Changes to a nanobody against an Atopobiaceae PLP-dependent transferase

The target is a PLP-dependent transferase from Atopobiaceae.

Target sequence: MADARYGSGLVPGGAGAGPLPSLEALGALSREMGSERWRLCSDVAQVVASYLACHPRVARVRYPGLREDALYGRASCELVGGFGPIVCYEDAATGEWHTLDLTDETDARAVIARLG

Starting nanobody, numbered sequentially rather than by an antibody scheme: QVQLVESGGGLVQAGGSLRLSCAASGSLSDFLMMGWYRQAPGKERELVAAIDLINGETYYADSVKGRFTISRDNAKNTVYLQMNSLKPEDTAVYYCAALGLRSASRYWGQGTQVTVSS

Co-folded model of the target and the binder:
């Protein structure tokens, strides 16, 4: 079965785990976005991913900046200024995966409030 | 930097009540979420109750719904777990945990023992 995931952007996933962009795609996005925007959205995404990882209604979270994520080791070496704006999480009750694109978000509390 | 201090544990007979307290060294506005976990001997640590400090929502493990209530007092920078109708199965070390807003780090208290005798 071919993986619909990709090198340059978000790909709607098939059943199961929500897709994260490849590290190559994240690197390209970082260069296009510029360091200030990348840092800001990455800071927001880090907080949001950590919140979701602790949330009782969330079974799993995928974000390269979480130490338990399989990409953490490579991402911490290959990405500069943050881990990017894309967070994926799995609803604990339904098993459904959701993708958050936090590009241009500057306020993690506001994002979290909207998720609630 | 951040310290969480649990208190209120002890020995109680089945059917009794206890209130656990978790006092934070800073303001509760510095946290996104706080909660209580417990670990009985030979078992994995499990979530008991959590409170979302942004929107006020509370969450409970199925095993404690209707018996336990999590709450907060912002003036005292403290989160509480009211435990009613205690059962021997509730016997465990109870840990307070908090997720920091700025650092996105999780902090743990040292734990407080709750023992429910039959």
């Amino acid at each position: 079965m071919a993986d619909a995931r990709y090198g340059s952007g978000l790909v709607p996933g098939g059943a199961g785990a929500g897709p994260l962009p490849s590290l190559e795609a994240l690197g390209a996005l970082s260069r296009e976005m510029g360091s200030e925007r990348w840092r800001l959205c990455s800071d927001v995404a880090q907080v949001v991913a950590s919140y979701l990882a602790c949330h009782p209604r969330v079974a799993r979270v995928r974000y390269p900046g979480l130490r338990e994520d399989a990409l953490y080791g490579r991402a911490s070496c290959e990405l500069v200024g943050g881990f990017g704006p894309i967070v994926c999480y799995e609803d604990a009750a339904t098993g459904e995966w959701h993708t958050l694109d936090l590009t241009d978000e500057t306020d993690a509390r506001a994002v979290i409030a909207r998720l609630g | 930097q951040v310290q969480l201090v649990e208190s209120g544990g002890g020995l109680v007979q089945a059917g009794g009540s206890l209130r656990l307290s978790c006092a934070a060294s800073g303001s509760l506005s510095d946290f996104l979420m706080m909660g209580w976990y417990r670990q009985a001997p030979g078992k994995e640590r499990e979530l008991v109750a959590a409170i979302d400090l942004i929107n006020g929502e509370t969450y409970y493990a199925d095993s404690v719904k209707g018996r336990f209530t999590i709450s907060r007092d912002n003036a005292k920078n403290t989160v509480y777990l009211q435990m009613n109708s205690l059962k021997p199965e509730d016997t465990a070390v109870y840990y307070c945990a908090a997720l920091g807003l700025r650092s996105a780090s999780r902090y743990w208290g040292q734990g407080t023992q709750v023992t429910v005798s039959s």

Every structure and binding outcome here is a computed prediction, not a measurement.

The first candidate, Y59I in the binder's CDR2, is predicted to impair binding, so the starting design remains the current lead. The tyrosine lies against target H55, P56 and R57 and hydrogen-bonds to that histidine. With isoleucine the binder cannot be placed reliably, perhaps because this loop needs a longer side chain with a polar tip.

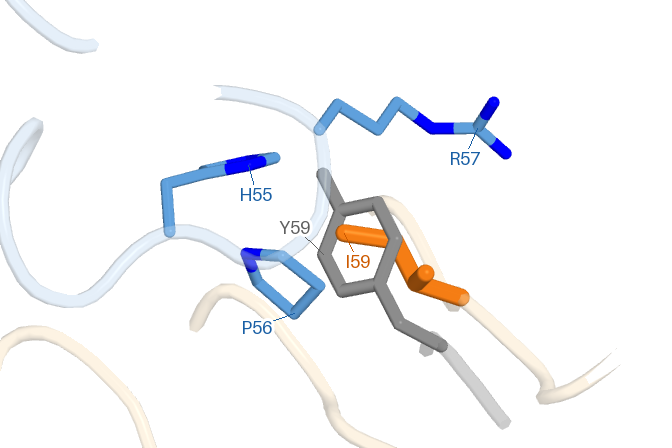
Binder Y59I beside target H55, P56 and R57, with the old side chain gray, the new one orange and target residues blue. Dashes in these pictures mark polar contacts in a single prediction; the text goes by what most predictions agree on, which may be fewer bonds.

Making G56D in CDR2 together with L101F in CDR3 is predicted to improve binding greatly, and both are carried forward. Binder position 56 has no stable target contact before or after. At 101, leucine touches only target R109, whereas phenylalanine also reaches V47. The broad ring plausibly helps by bridging two helical stretches, but neither change is tested alone.

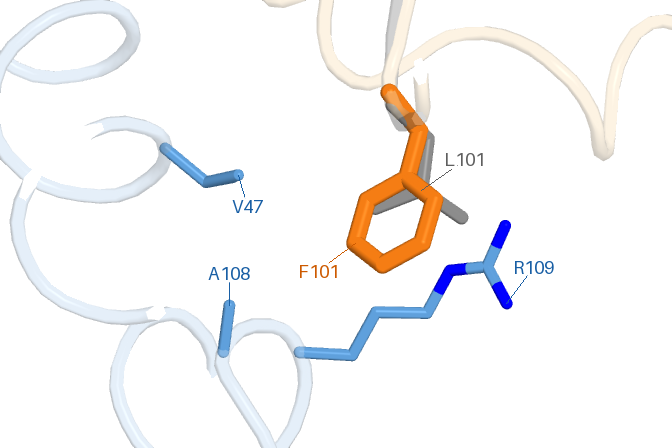
Binder L101F with target V47, A108 and R109.

Trimming CDR2 with I54V is predicted to improve binding and gives a new lead. Valine keeps the nonpolar contacts with target I112 and A113 and gives up the one with R109. It may fit more comfortably against this helix, though the contacts alone do not explain the gain.

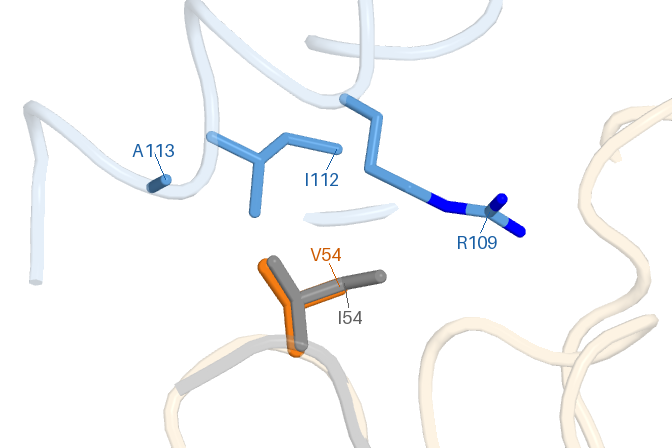
Binder I54V with target R109, I112 and A113.

Next door, N55H is predicted to improve binding, and it is kept. The asparagine only grazes target Y51, I112, A113 and G116. Histidine hydrogen-bonds to Y51 and to the backbone of the other three, while resting against I112 and G116. A polar ring seems well suited to the end of a helix, where backbone groups lack their usual partners. Elsewhere, binder D52 gains a hydrogen bond to target H55 as binder Y59 loses its own, and binder M33 loses contact with target C54 and P56.

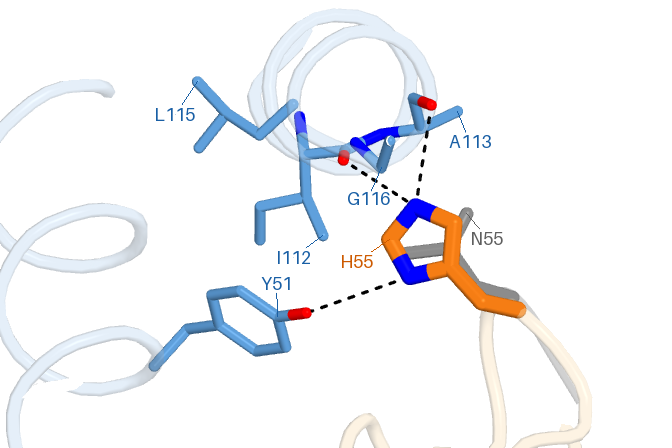
Binder N55H with target Y51, I112, A113, L115 and G116.

The CDR2 change D52Q is predicted to impair binding severely and is dropped. In the current lead, the aspartate sits against target Y51 and hydrogen-bonds to both it and target H55. The glutamine candidate yields no dependable model of the complex, suggesting that these bonds rely on aspartate's short reach, its charge or both.

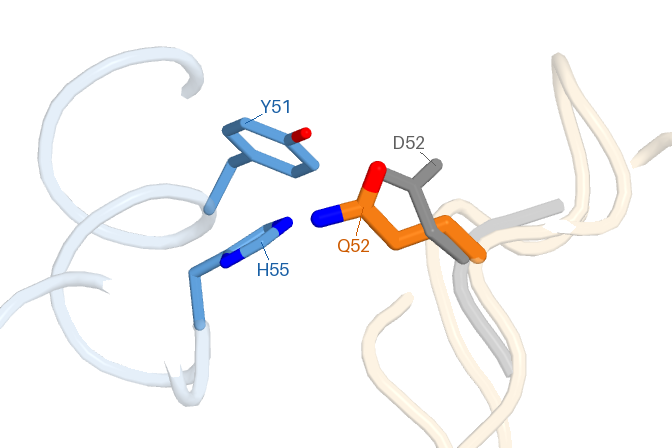
Binder D52Q, laid onto the earlier design's pose, with target Y51 and H55.

In CDR3, L99R is predicted to impair binding sharply, so leucine stays. It nestles against target S50, Y51 and C54, whereas arginine leaves the binder's placement uncertain. A long, charged side chain is probably hard to bury on this uncharged helix face.

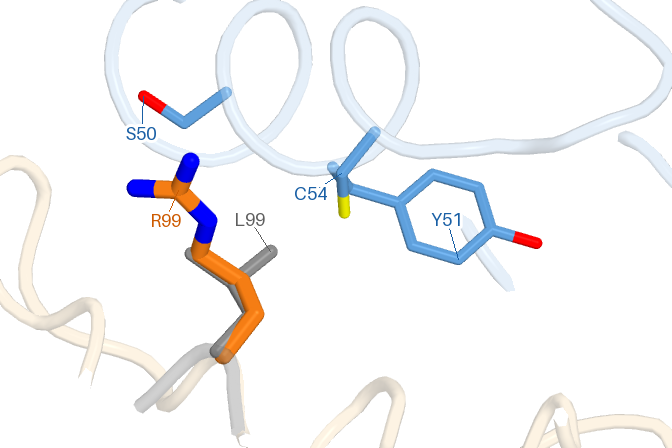
Binder L99R with target S50, Y51 and C54.

A candidate pairing L32I in CDR1 with V54A in CDR2 is predicted to impair binding, and neither change is kept. Isoleucine preserves the leucine's contacts with target Y51 and I112, but alanine loses target A113 and scarcely reaches I112. Binder F101 picks up target I112, while binder A104 loses target V47. Thinner packing at binder position 54 is a reasonable suspect, although L32I may contribute.

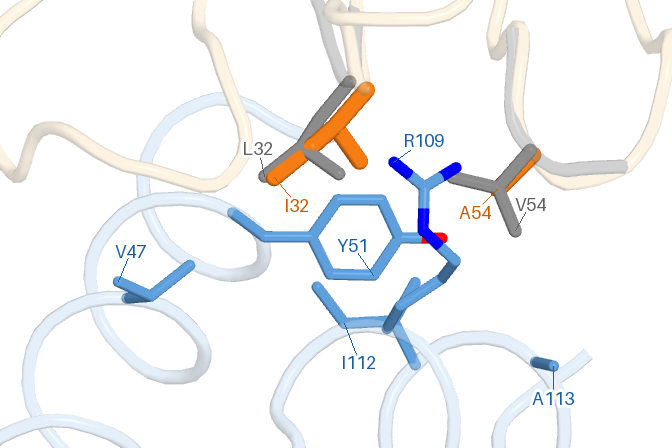
Binder L32I and V54A with target V47, Y51, R109, I112 and A113.

Introducing a ring with L99F is predicted to impair binding greatly, and the current lead stands. Phenylalanine still meets target S50 and Y51 but loses C54. Target Y51 also loses its packing with binder D52 and its hydrogen bond to binder H55, so the extra bulk appears to disturb the neighbouring CDR2 network.

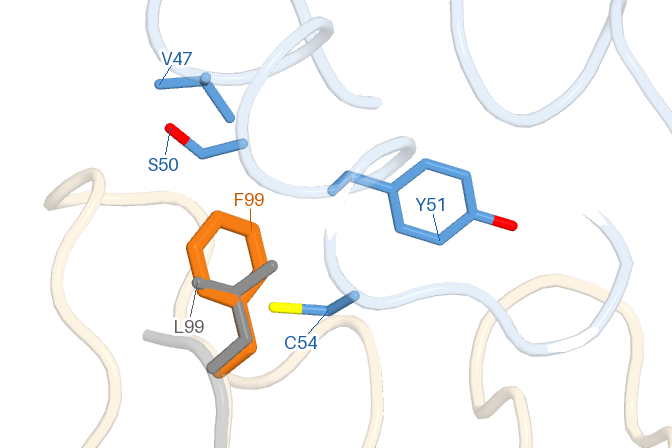
Binder L99F with target V47, S50, Y51 and C54.

Together, L32N and D52M are predicted to impair binding severely, and both are discarded. No reliable arrangement of the complex emerges. One change makes polar the side chain that covered target Y51 and I112, and the other removes the carboxylate bonded to target Y51 and H55. Either could be responsible.

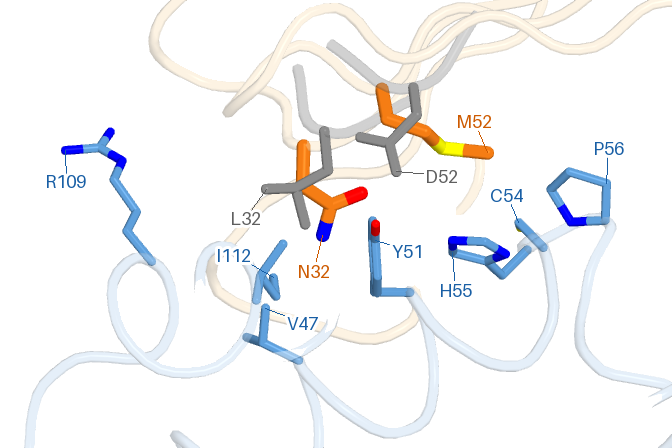
Binder L32N and D52M with nearby target residues, including Y51, H55 and I112.

Reversing a charge with D52K is predicted to impair binding greatly, so aspartate is retained. The binder again has no trustworthy placement. Lysine is longer and cannot accept hydrogen bonds as a carboxylate does, which supports the idea that target Y51 and H55 favor a short acceptor.

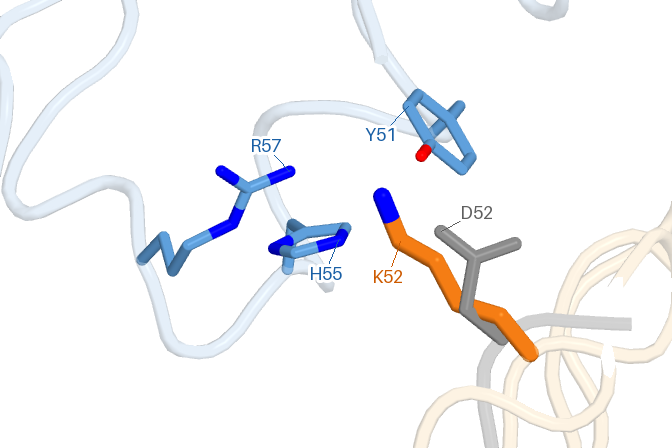
Binder D52K, laid onto the earlier design's pose, with target Y51, H55 and R57.

In CDR1, S29V is predicted to leave binding about the same and is not adopted. The serine has a backbone hydrogen bond with target R109, while valine makes no consistent contact. That bond apparently contributes little.

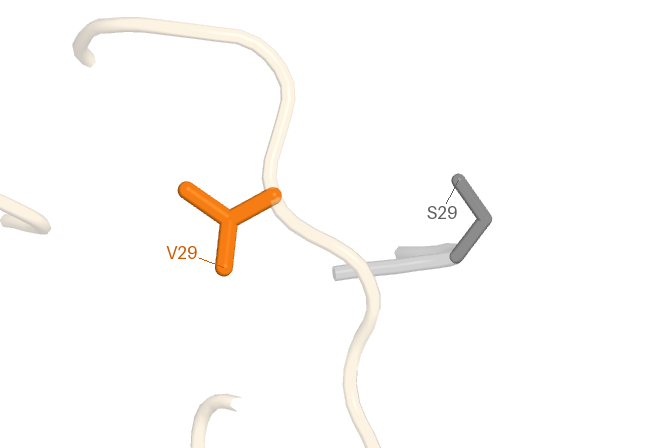
Binder S29V, with the old binder laid onto the new pose and no target residue close enough to draw.

The isomeric change L99I is predicted to impair binding sharply and is set aside. Isoleucine retains target C54 but loses S50 and Y51. The hydrogen bond from binder H55 to target Y51 also goes, as does a salt bridge from binder E57 to target R57. Hydrophobicity seems insufficient here, since branching closer to the backbone probably gives a shape that cannot cover the patch.

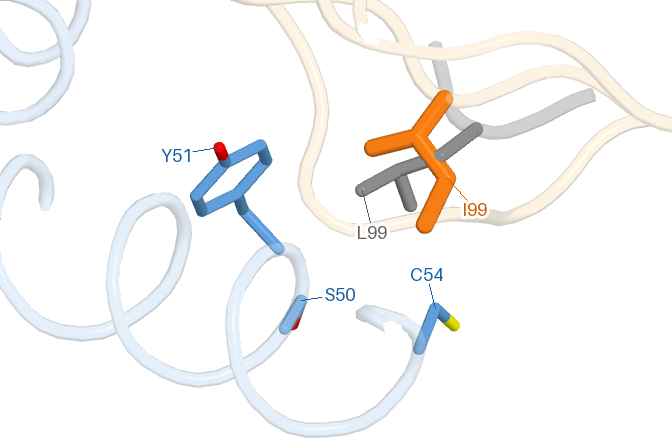
Binder L99I with target S50, Y51 and C54.

Removing a side chain with Y59G is predicted to impair binding greatly, leaving the current lead in place. In that lead, the tyrosine spans target H55, P56 and R57 and hydrogen-bonds to R57; glycine merely brushes P56. New contacts from binder M33 to target C54 and binder A50 to target P56 apparently cannot compensate.

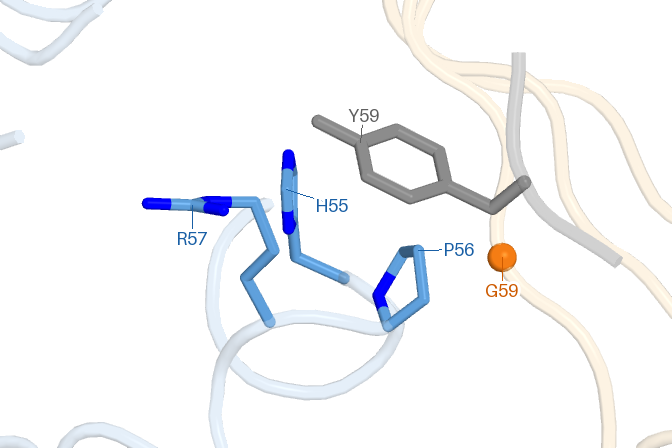
Binder Y59G with target H55, P56 and R57.

Combining the binder reversion H55N with R106K in CDR3 is predicted to impair binding severely, and the pair is dropped. Asparagine keeps hydrogen bonds to target Y51 and the I112 backbone, but loses those to A113 and G116, along with the ring's packing. Lysine touches target C54 as arginine did, and binder M33 gains that contact too. The losses and the earlier N55H result point toward the reversion, without excluding a cost from lysine.

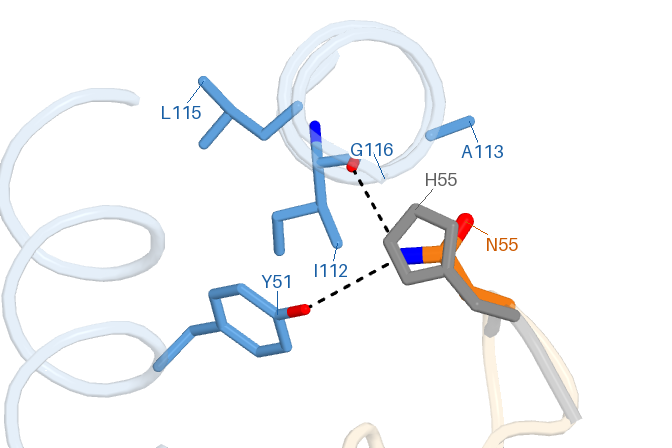
Binder H55N with target Y51, I112, A113, L115 and G116.

On its own, R106G is predicted to impair binding, so arginine stays. Glycine gives up the contact with target C54 and the binder shifts, its A104 leaving target V47 as its M33 meets C54. A side chain at 106 may help hold the binder's orientation.

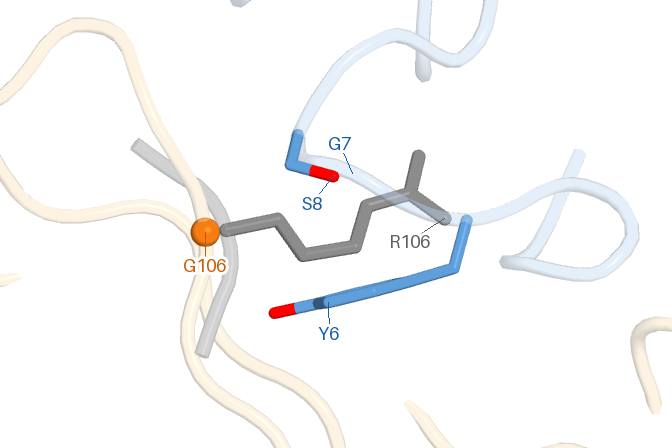
Binder R106G, with the old binder laid onto the new pose and target Y6, G7 and S8 drawn.

The CDR3 change G100E is predicted to improve binding, and this candidate becomes the current lead. Neither residue makes a lasting target contact. Binder M33 gains target C54, while binder E57 loses its salt bridge to target R57. These contacts do not clearly explain the gain; replacing glycine might steady the loop between binder L99 and F101.

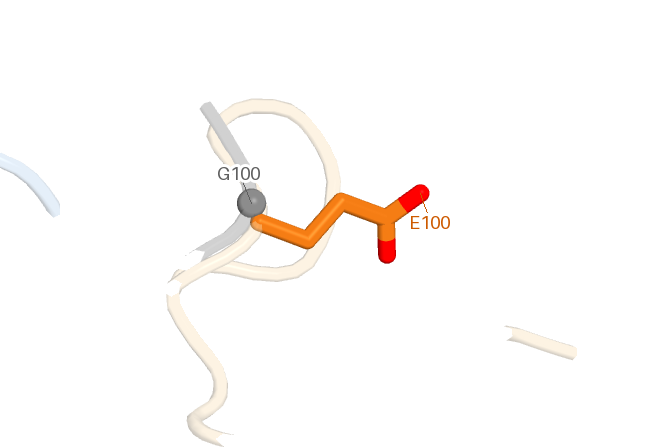
Binder G100E, with no target residue close enough to draw.

With Y59E, binding is predicted to stay about level, and tyrosine is retained. Glutamate loses target H55 but still lies against P56 and R57, forming a salt bridge with the arginine. Binder E57 also pairs with that arginine, and binder A50 reaches target P56. Charge pairing may make up for the lost ring, as isoleucine and glycine could not.

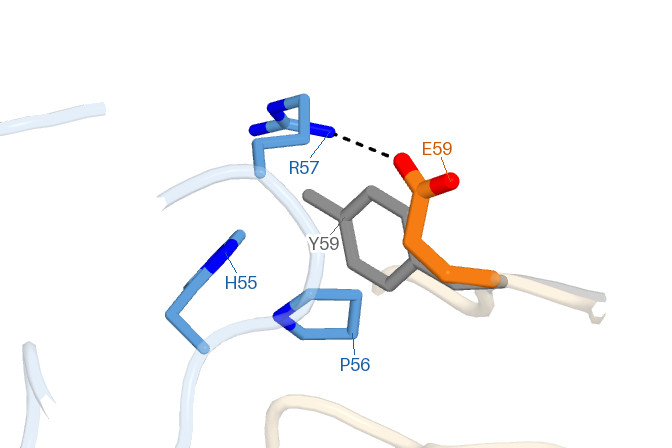
Binder Y59E with target H55, P56 and R57.

The change R106F is predicted to make little difference to binding and is not carried forward. Phenylalanine rests on target C54 just as arginine does. Taken with the glycine result, this suggests that packing matters more here than charge.

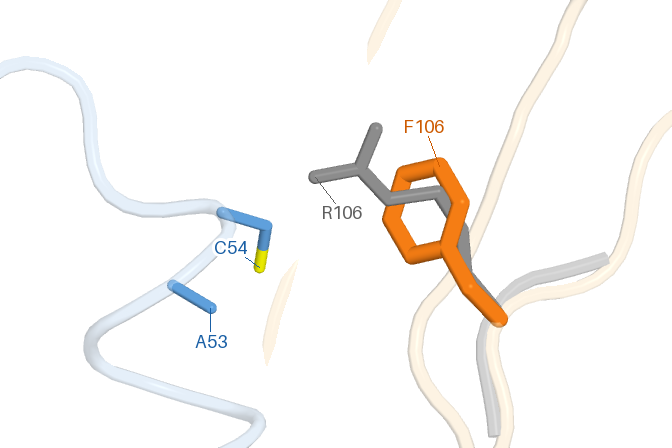
Binder R106F with target A53 and C54.

The best design overall carries I54V, N55H, G56D, G100E and L101F. Its interface is modelled with confidence, and it is predicted to bind far better than the starting nanobody.

Final sequence: QVQLVESGGGLVQAGGSLRLSCAASGSLSDFLMMGWYRQAPGKERELVAAIDLVHDETYYADSVKGRFTISRDNAKNTVYLQMNSLKPEDTAVYYCAALEFRSASRYWGQGTQVTVSS

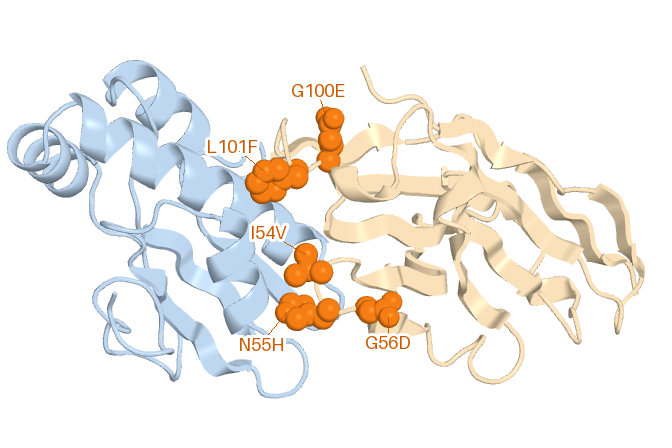
The whole final complex, with the target pale blue, the binder pale orange and side chains that differ from the start as orange spheres.

The predictions favor a binder that closely surrounds target Y51, using its own L32, M33, D52, H55 and L99. They prefer a short carboxylate at binder position 52, leucine's particular shape at 99, and histidine at 55 to engage the backbone where the target's last helix ends. Valine suits binder position 54, against target I112 and A113. Phenylalanine at 101 spans target V47 and R109, though its predicted benefit is seen only together with G56D, and glutamate is preferred to glycine at 100 despite making no steady contact.

There is more latitude at binder position 59, where tyrosine or glutamate can offer target R57 a polar partner, and at 106, where arginine or phenylalanine can cover target C54. The predictions argue against longer replacements for binder D52, against arginine, phenylalanine or isoleucine at 99, against isoleucine at 59, and against stripping 59 or 106 down to glycine.